Reshaping a minibinder for a bacterial heavy metal-binding domain protein

The target is a bacterial protein containing a heavy metal-binding domain. The site in question is an exposed beta strand, together with a neighbouring helix and nearby loops.

Target sequence: MALQRSSGVPVSAPGATQGQSSSAGGPALSTRETIVQPHVELGVMFGQALGGREPVMSALQNLQAIGQEHGCDAIIAVKLMQYPTSAGPAVVAYGTGVKFAKP

The starting minibinder, 83 residues long: SSIKVYRKGGYNVFEIRFTLRGMPYKMIVPVKSEKDKRKVKEIIKKFDFDNMTEEDFEKLIEEIEREAPGVPINIVGFLPAHQ

Co-folded model of the target and the binder:
């Protein structure tokens, strides 16, 4: 089972995440503009991918990686942009990195 | 700025950290073939990563896309919240 064709297997259950699970140990990604958990905003982050296979997933993984590097518990308000290049489509995923605060 | 080259998962990985307009960027370019490694290495030598402009960054991307087509280019950045 090394190859996963998970187009029909949603990881985007309702809640804090859409489109990326945190199975790689990185922060959860969410398109929601807000979350109910107490938190502080660490800043704006982006992940960009071009020239390779699966640029959307790569951009999301890059976003998750920079979020993990900076200690995010989640990244909210995630958006994607795509534009063409000579090497194929380029994708940028960006969002707000957050750290959960203790109640 | 820094330039690191290391092996990961059968790739030679170029990891370049630089500042552009006061913001830190990290660029990761994994190359599999020795041909692409040589091309990317020669391209990187043309740039002064301590003094990158937006024009330099665009040119860097274009040269990699042109000279080593199919090589993934991954770019990440972080703009900290003020205070």
């Amino acid at each position: 089972m090394a190859l996963q064709r998970s187009s029909g297997v949603p990881v985007s259950a309702p809640g804090a995440t859409q489109g990326q699970s945190s199975s790689a140990g990185g922060p959860a990604l969410s398109t929601r503009e807000t979350i109910v958990q107490p938190h502080v905003e660490l800043g704006v982050m982006f992940g960009q991918a071009l020239g390779g296979r699966e640029p959307v997933m790569s951009a999301l993984q890059n976003l998750q990686a920079i979020g993990q590097e900076h200690g995010c518990d989640a990244i909210i308000a995630v958006k994607l942009m795509q534009y063409p290049t000579s090497a194929g489509p380029a994708v940028v995923a960006y969002g707000t990195g957050v750290k959960f605060a203790k109640p | 700025s820094s330039i690191k080259v290391y092996r990961k998962g059968g790739y030679n990985v170029f990891e370049i950290r630089f500042t552009l307009r006061g913001m830190p960027y990290k660029m990761i370019v994994p190359v599999k073939s020795e041909k692409d490694k040589r091309k990317v290495k020669e391209i990187i030598k043309k740039f002064d990563f301590d003094n990158m402009t937006e024009e330099d960054f665009e040119k860097l991307i274009e040269e990699i896309e042109r000279e080593a087509p199919g090589v993934p280019i991954n770019i990440v950045g972080f703009l900290p919240a003020h205070q």

Every structure and binding change here is a computer's prediction, not an experimental observation.

The binder's fourth strand lies alongside the target's strand, joined by backbone hydrogen bonds from target Leu42 to Leu50. Each step makes one or more replacements in the incumbent, the best binder so far.

Should Pro72 to Asp be avoided? Yes, predicted binding drops sharply. Proline, in the loop before the fourth strand, rests against target Gly52, whereas aspartate only grazes the stretch from Leu50 to Arg53. Binder Glu65 also loses its packing with target Leu50, and binder Ile75 with target Phe46. The rigid ring may help position the strand, and it stays.

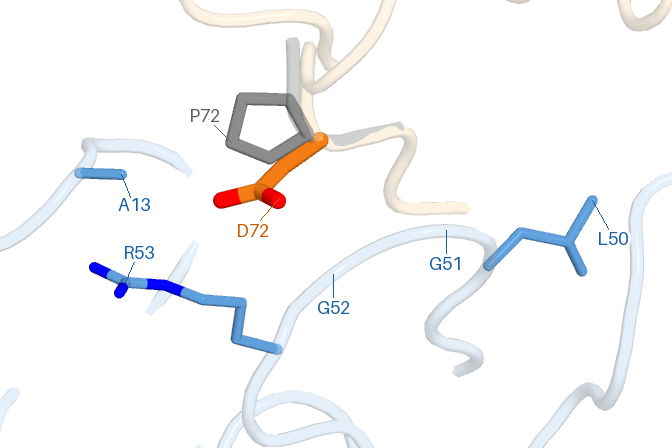
Pro72 to Asp near target Leu50 to Arg53, with the old binder laid onto the new pose, the old side chain gray, the new one orange and target residues blue. These views use one predicted model apiece and draw its polar contacts as dashes; the description keeps to bonds found in a majority of the models.

What happens to affinity when Phe78 to Glu is introduced? Computed affinity falls steeply. From the fourth strand, phenylalanine nestles against target Leu42, Gly43, Met45 and His70. With glutamate, no reliable bound arrangement emerges, probably because this largely nonpolar patch is a poor home for a charge.

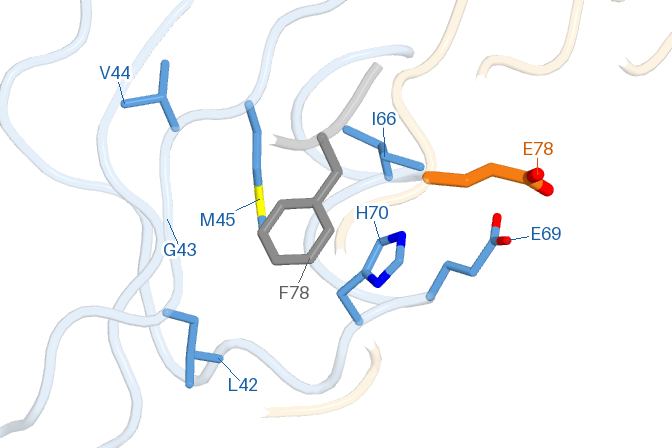
Phe78 to Glu, with the variant laid onto the earlier pose, near target Leu42, Gly43, Met45 and His70.

Will Ile73 to Tyr let the binder engage more strongly? No, it is predicted to bind far less strongly. Early in the fourth strand, isoleucine both touches target Leu50 and hydrogen-bonds to it, backbone to backbone. The tyrosine variant cannot be placed with confidence, which suggests that its large ring does not fit where the strands meet.

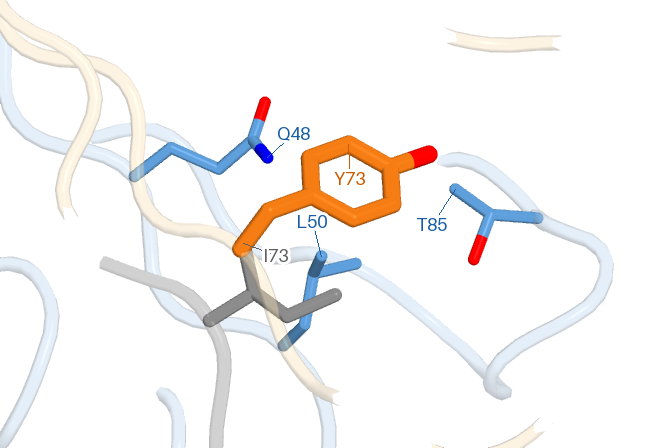
Ile73 to Tyr beside target Gln48, Leu50 and Thr85.

Would Pro24 to Leu be a gain or a loss? A predicted gain, and the variant becomes the incumbent. Proline in the third strand has no stable contact with the target, and leucine merely brushes target His70, but binder Met23 now leans on target Phe46. Proline lacks a backbone NH and suits strands poorly, so replacing it may let this one settle.

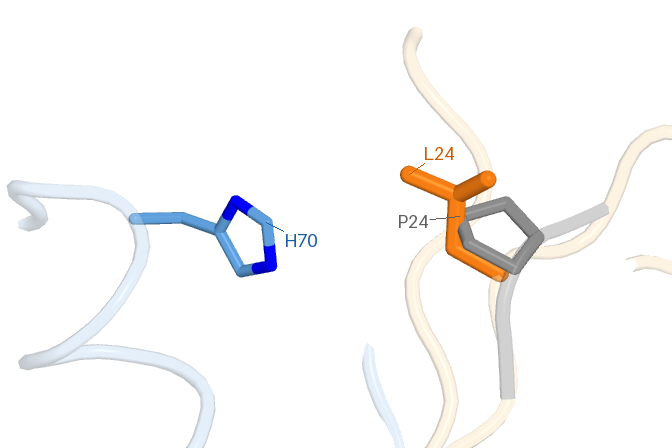
Pro24 to Leu near target His70, with the old binder laid onto the new pose.

With Tyr11 to Pro and Glu65 to Leu, would the binder hold on more firmly? No, its modelled hold is much weaker, and it sits differently on the target. Tyr11, in the second strand, lies against target Ala13 and Pro14, while proline makes no lasting contact. In the second helix, position 65 trades target Ala87 for Tyr83 and Ala90. Proline may disrupt the strand, but this step cannot separate the two replacements.

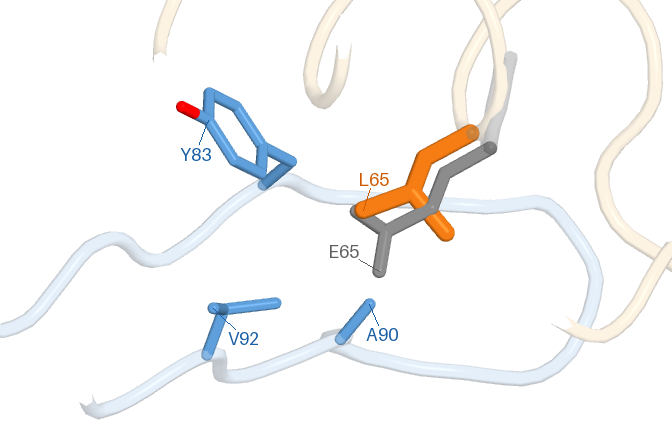
Glu65 to Leu near target Tyr83, Ala90 and Val92, with the old binder laid onto the new pose.

Is Tyr6 to Lys, combined with Ala81 to Gly, predicted to strengthen or weaken binding? To weaken it. In the first strand, lysine gives up the packing and hydrogen bond that tyrosine makes with target Gln18. Glycine, in the loop after the fourth strand, keeps the backbone bond to target Leu42. The lost contact, a floppier loop or both could be responsible.

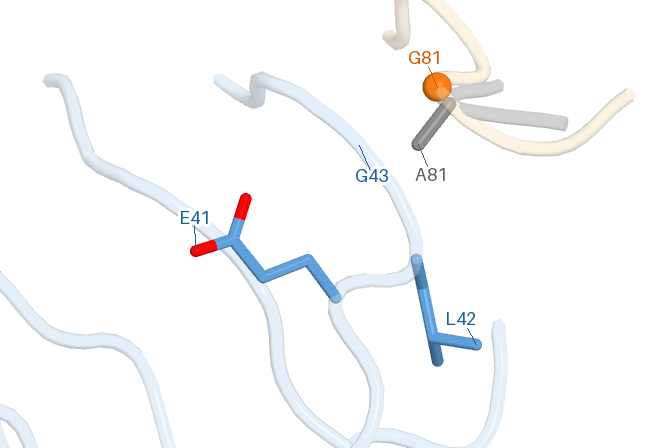
Ala81 to Gly beside target Glu41, Leu42 and Gly43.

Should the pairing of Thr19 to Ile and Phe57 to Ile be avoided? No, it improves predicted binding, and both replacements carry forward. Neither position, in the second strand and second helix respectively, contacts the target consistently before or after, and binder Ile73 even loses its packing against target Leu50. The contacts do not explain the gain, which may arise within the binder's own fold.

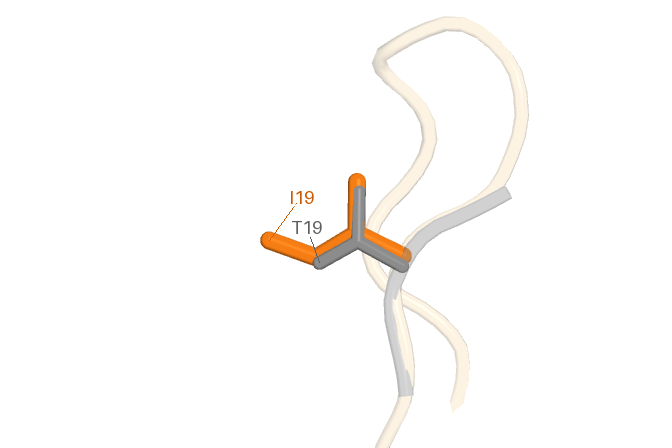
Thr19 to Ile, with no target residue near enough to draw.

What does Val76 to Gln do to affinity? Predicted affinity rises, making this the new incumbent. Valine, midway along the fourth strand, touches Asn62 and Ile66 on the target's helix. Glutamine preserves that packing and adds a hydrogen bond to Asn62. Its carbon stem and amide tip seem well matched to a spot where nonpolar and polar residues meet.

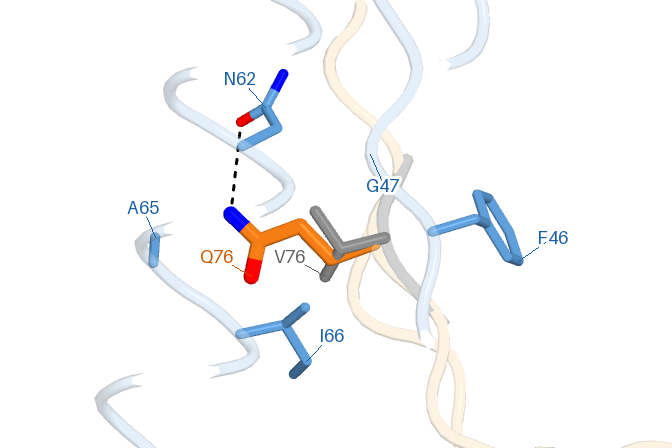
Val76 to Gln beside target Asn62, Ala65 and Ile66.

Will Phe78 to Ile let the binder engage more strongly? No, computed binding is weaker. Isoleucine keeps target Met45 and His70 and picks up Ile66, but loses Leu42 and Gly43, although binder Ala81 now presses on that leucine. Being nonpolar is apparently not enough, and the broad ring probably covers this patch better.

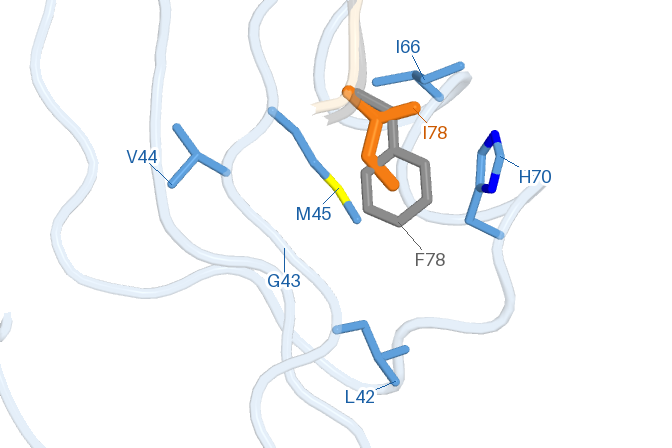
Phe78 to Ile among target Leu42, Gly43, Met45, Ile66 and His70.

Would Ala81 to His be a gain or a loss? Neither, by prediction, so alanine stays. Histidine retains the backbone bond to target Leu42, hydrogen-bonds to Glu41 and lies against Glu41, Leu42 and Gly43. The extra contacts may only repay the cost of stripping water from polar groups and ordering a loop.

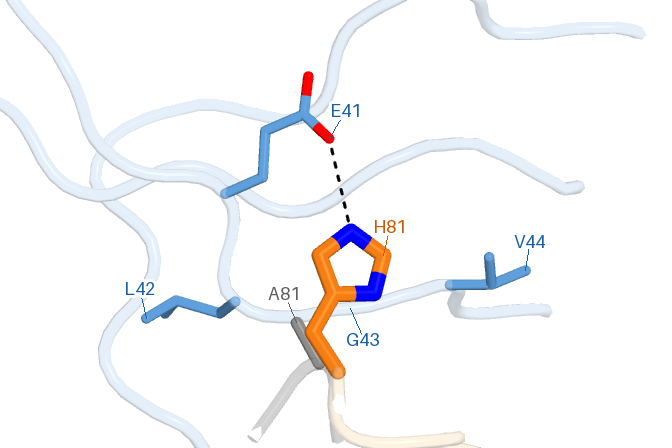
Ala81 to His alongside target Glu41 to Val44.

Given Leu79 to Tyr, would the binder hold on more firmly? No, its expected hold is about the same, and leucine remains. Both residues make the fourth strand's backbone hydrogen bond to target Val44, and there appears to be room for a ring here.

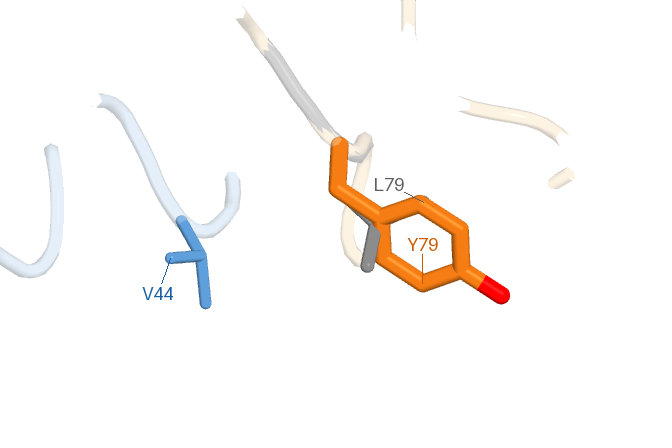
Leu79 to Tyr opposite target Val44.

Is Leu79 to Val predicted to strengthen or weaken binding? To weaken it. The backbone bond to target Val44 survives, so the contacts offer no explanation. Since tyrosine is tolerated, valine may simply be too short to shield or support the paired strands.

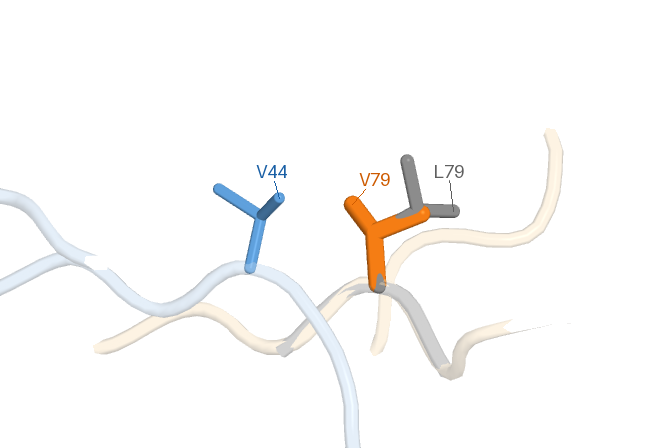
Leu79 to Val opposite target Val44.

Should Gly70 to Ser be avoided? Not necessarily; it is computed to be neutral, and the incumbent stands. This loop glycine only skims target Gly51, and serine makes no persistent contact, so little seems to be at stake.

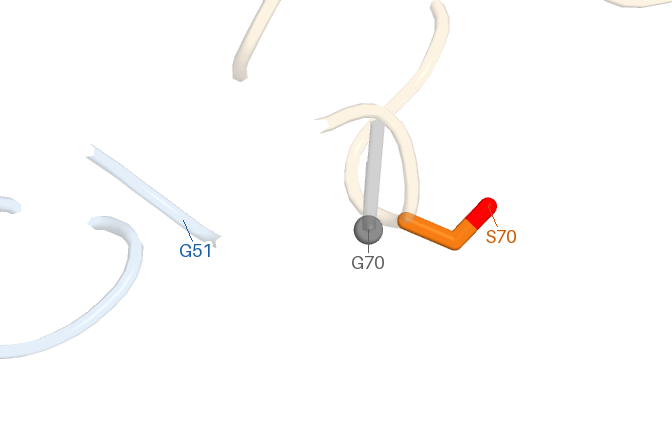
Gly70 to Ser near target Gly51.

What happens to affinity with Arg17 to Lys? Modelled affinity holds steady, and arginine is kept. Either residue reaches from the second strand to form a salt bridge with target Glu69, suggesting that the positive charge matters more than the group carrying it.

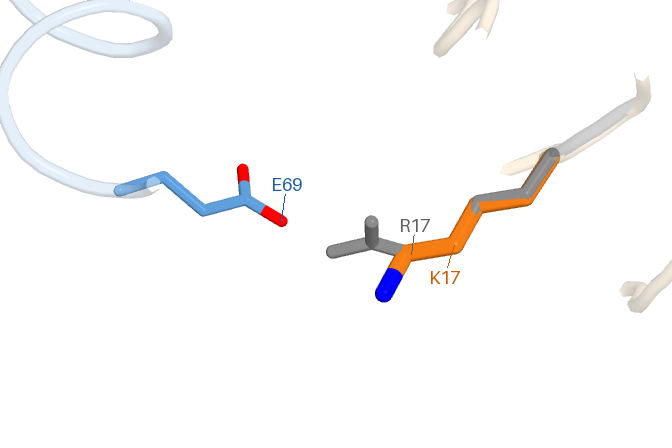
Arg17 to Lys facing target Glu69.

Will Asn74 to Thr let the binder engage more strongly? No, predicted binding is far weaker. From the fourth strand, asparagine both touches and hydrogen-bonds to target Asn62. Threonine still touches it but forms no bond, and binder Gln76 loses its own bond to Asn62 as well. The shorter, branched side chain seems to undo a small polar network.

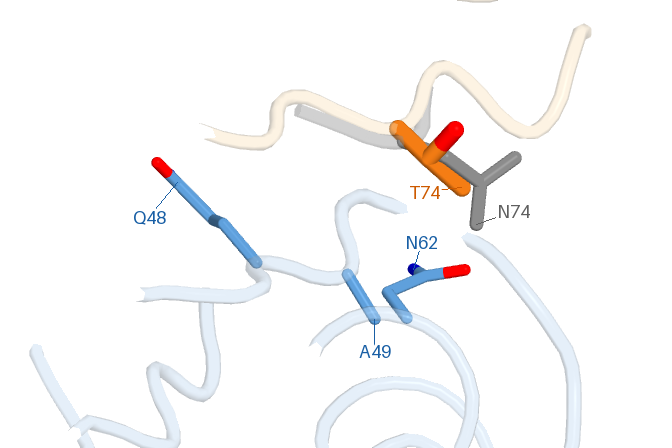
Asn74 to Thr near target Gln48, Ala49 and Asn62.

Would Leu79 to Ser with Pro80 to Leu be a gain or a loss? A large predicted loss. Serine keeps the backbone bond to target Val44, and position 80, at the strand's end, stays in glancing contact with target Leu42 and Gly43. These unchanged contacts leave the drop unexplained. A need for bulk at 79 would fit, but losing the proline could also matter.

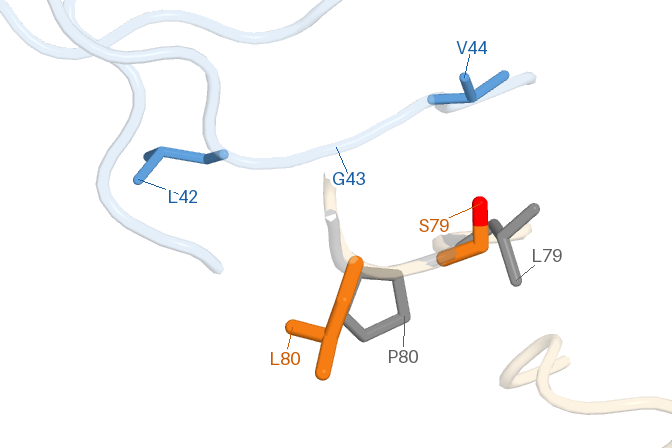
Leu79 to Ser and Pro80 to Leu beside target Leu42, Gly43 and Val44.

With Leu79 to Asp, would the binder hold on more firmly? No, its computed hold is far weaker. Leucine's backbone pairs with target Val44, but the aspartate variant yields no trustworthy placement. Short, charged and a poor strand former, aspartate is far from the large, mostly nonpolar side chains this position seems to prefer.

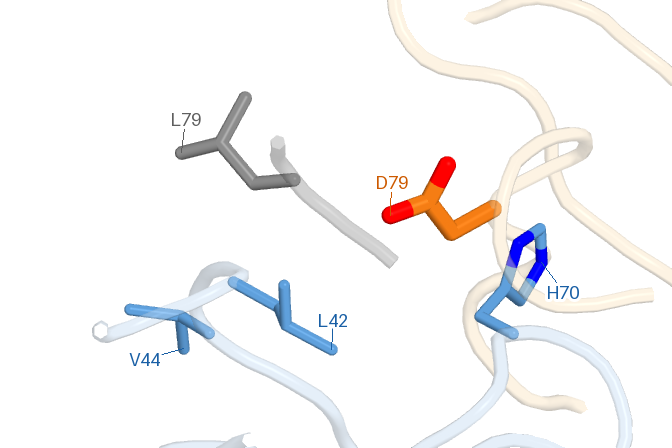
Leu79 to Asp, with the variant laid onto the earlier pose, near target Leu42, Val44 and His70.

Is Pro72 to Gln, together with Asn74 to Asp, predicted to strengthen or weaken binding? To weaken it. Glutamine still meets target Gly52, aspartate preserves the packing and hydrogen bond with target Asn62, and binder Ile61 gains contact with target Leu50. Nothing in these contacts accounts for the loss, which could reflect a looser loop, the new charge or both.

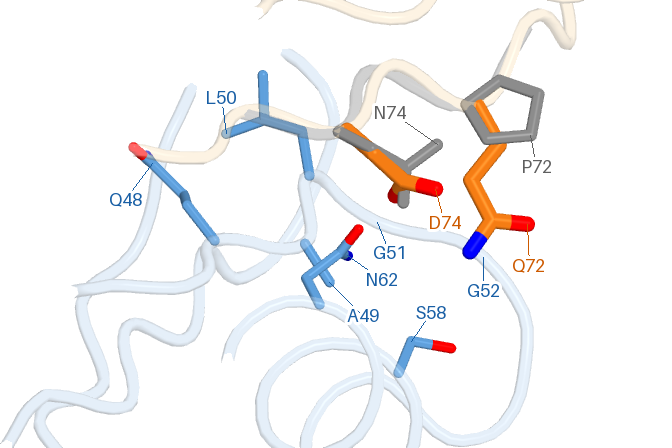
Pro72 to Gln and Asn74 to Asp near target Leu50, Gly52 and Asn62.

The best design overall carries Thr19 to Ile, Pro24 to Leu, Phe57 to Ile and Val76 to Gln. It is predicted to bind far better than the starting binder, with a confidently modelled interface.

Its sequence: SSIKVYRKGGYNVFEIRFILRGMLYKMIVPVKSEKDKRKVKEIIKKFDFDNMTEEDIEKLIEEIEREAPGVPINIQGFLPAHQ

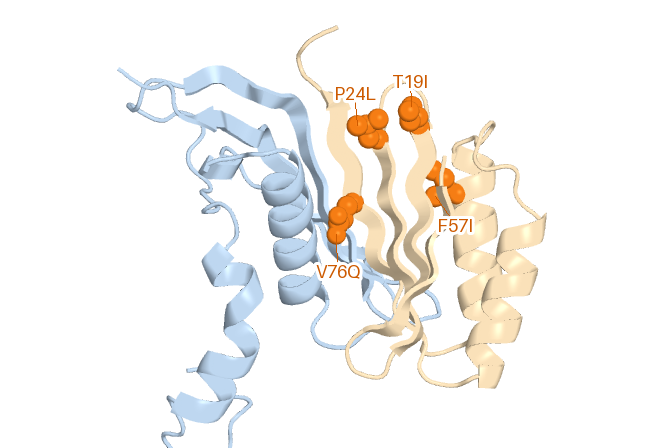
The whole final complex, with the target pale blue, the binder pale orange and the side chains that differ from the start shown as orange spheres.

For this target, the predictions favor a binder that pairs with the exposed strand: the backbones of binder Ile73, Ile75, Gly77, Leu79 and Ala81 bond to target Leu50, Gln48, Phe46, Val44 and Leu42 respectively. Along that stretch they favor an aromatic ring at 78 for the patch around target Met45, amides at 74 and 76 for target Asn62, and a large side chain such as leucine or tyrosine at 79. Around it, binder Met23, Tyr25 and Ile75 give target Phe46 nonpolar cover, while positive charges at binder positions 17 and 26 meet target Glu69. Leucine at 24 and the isoleucines at 19 and 57, taken as a pair, help with little or no direct contact.

The predictions disfavor acidic residues at binder positions 72, 78 and 79, tyrosine in place of Ile73, threonine at 74, and smaller side chains at 78 or 79. Extra contacts alone, as at 81, do not ensure better predicted binding.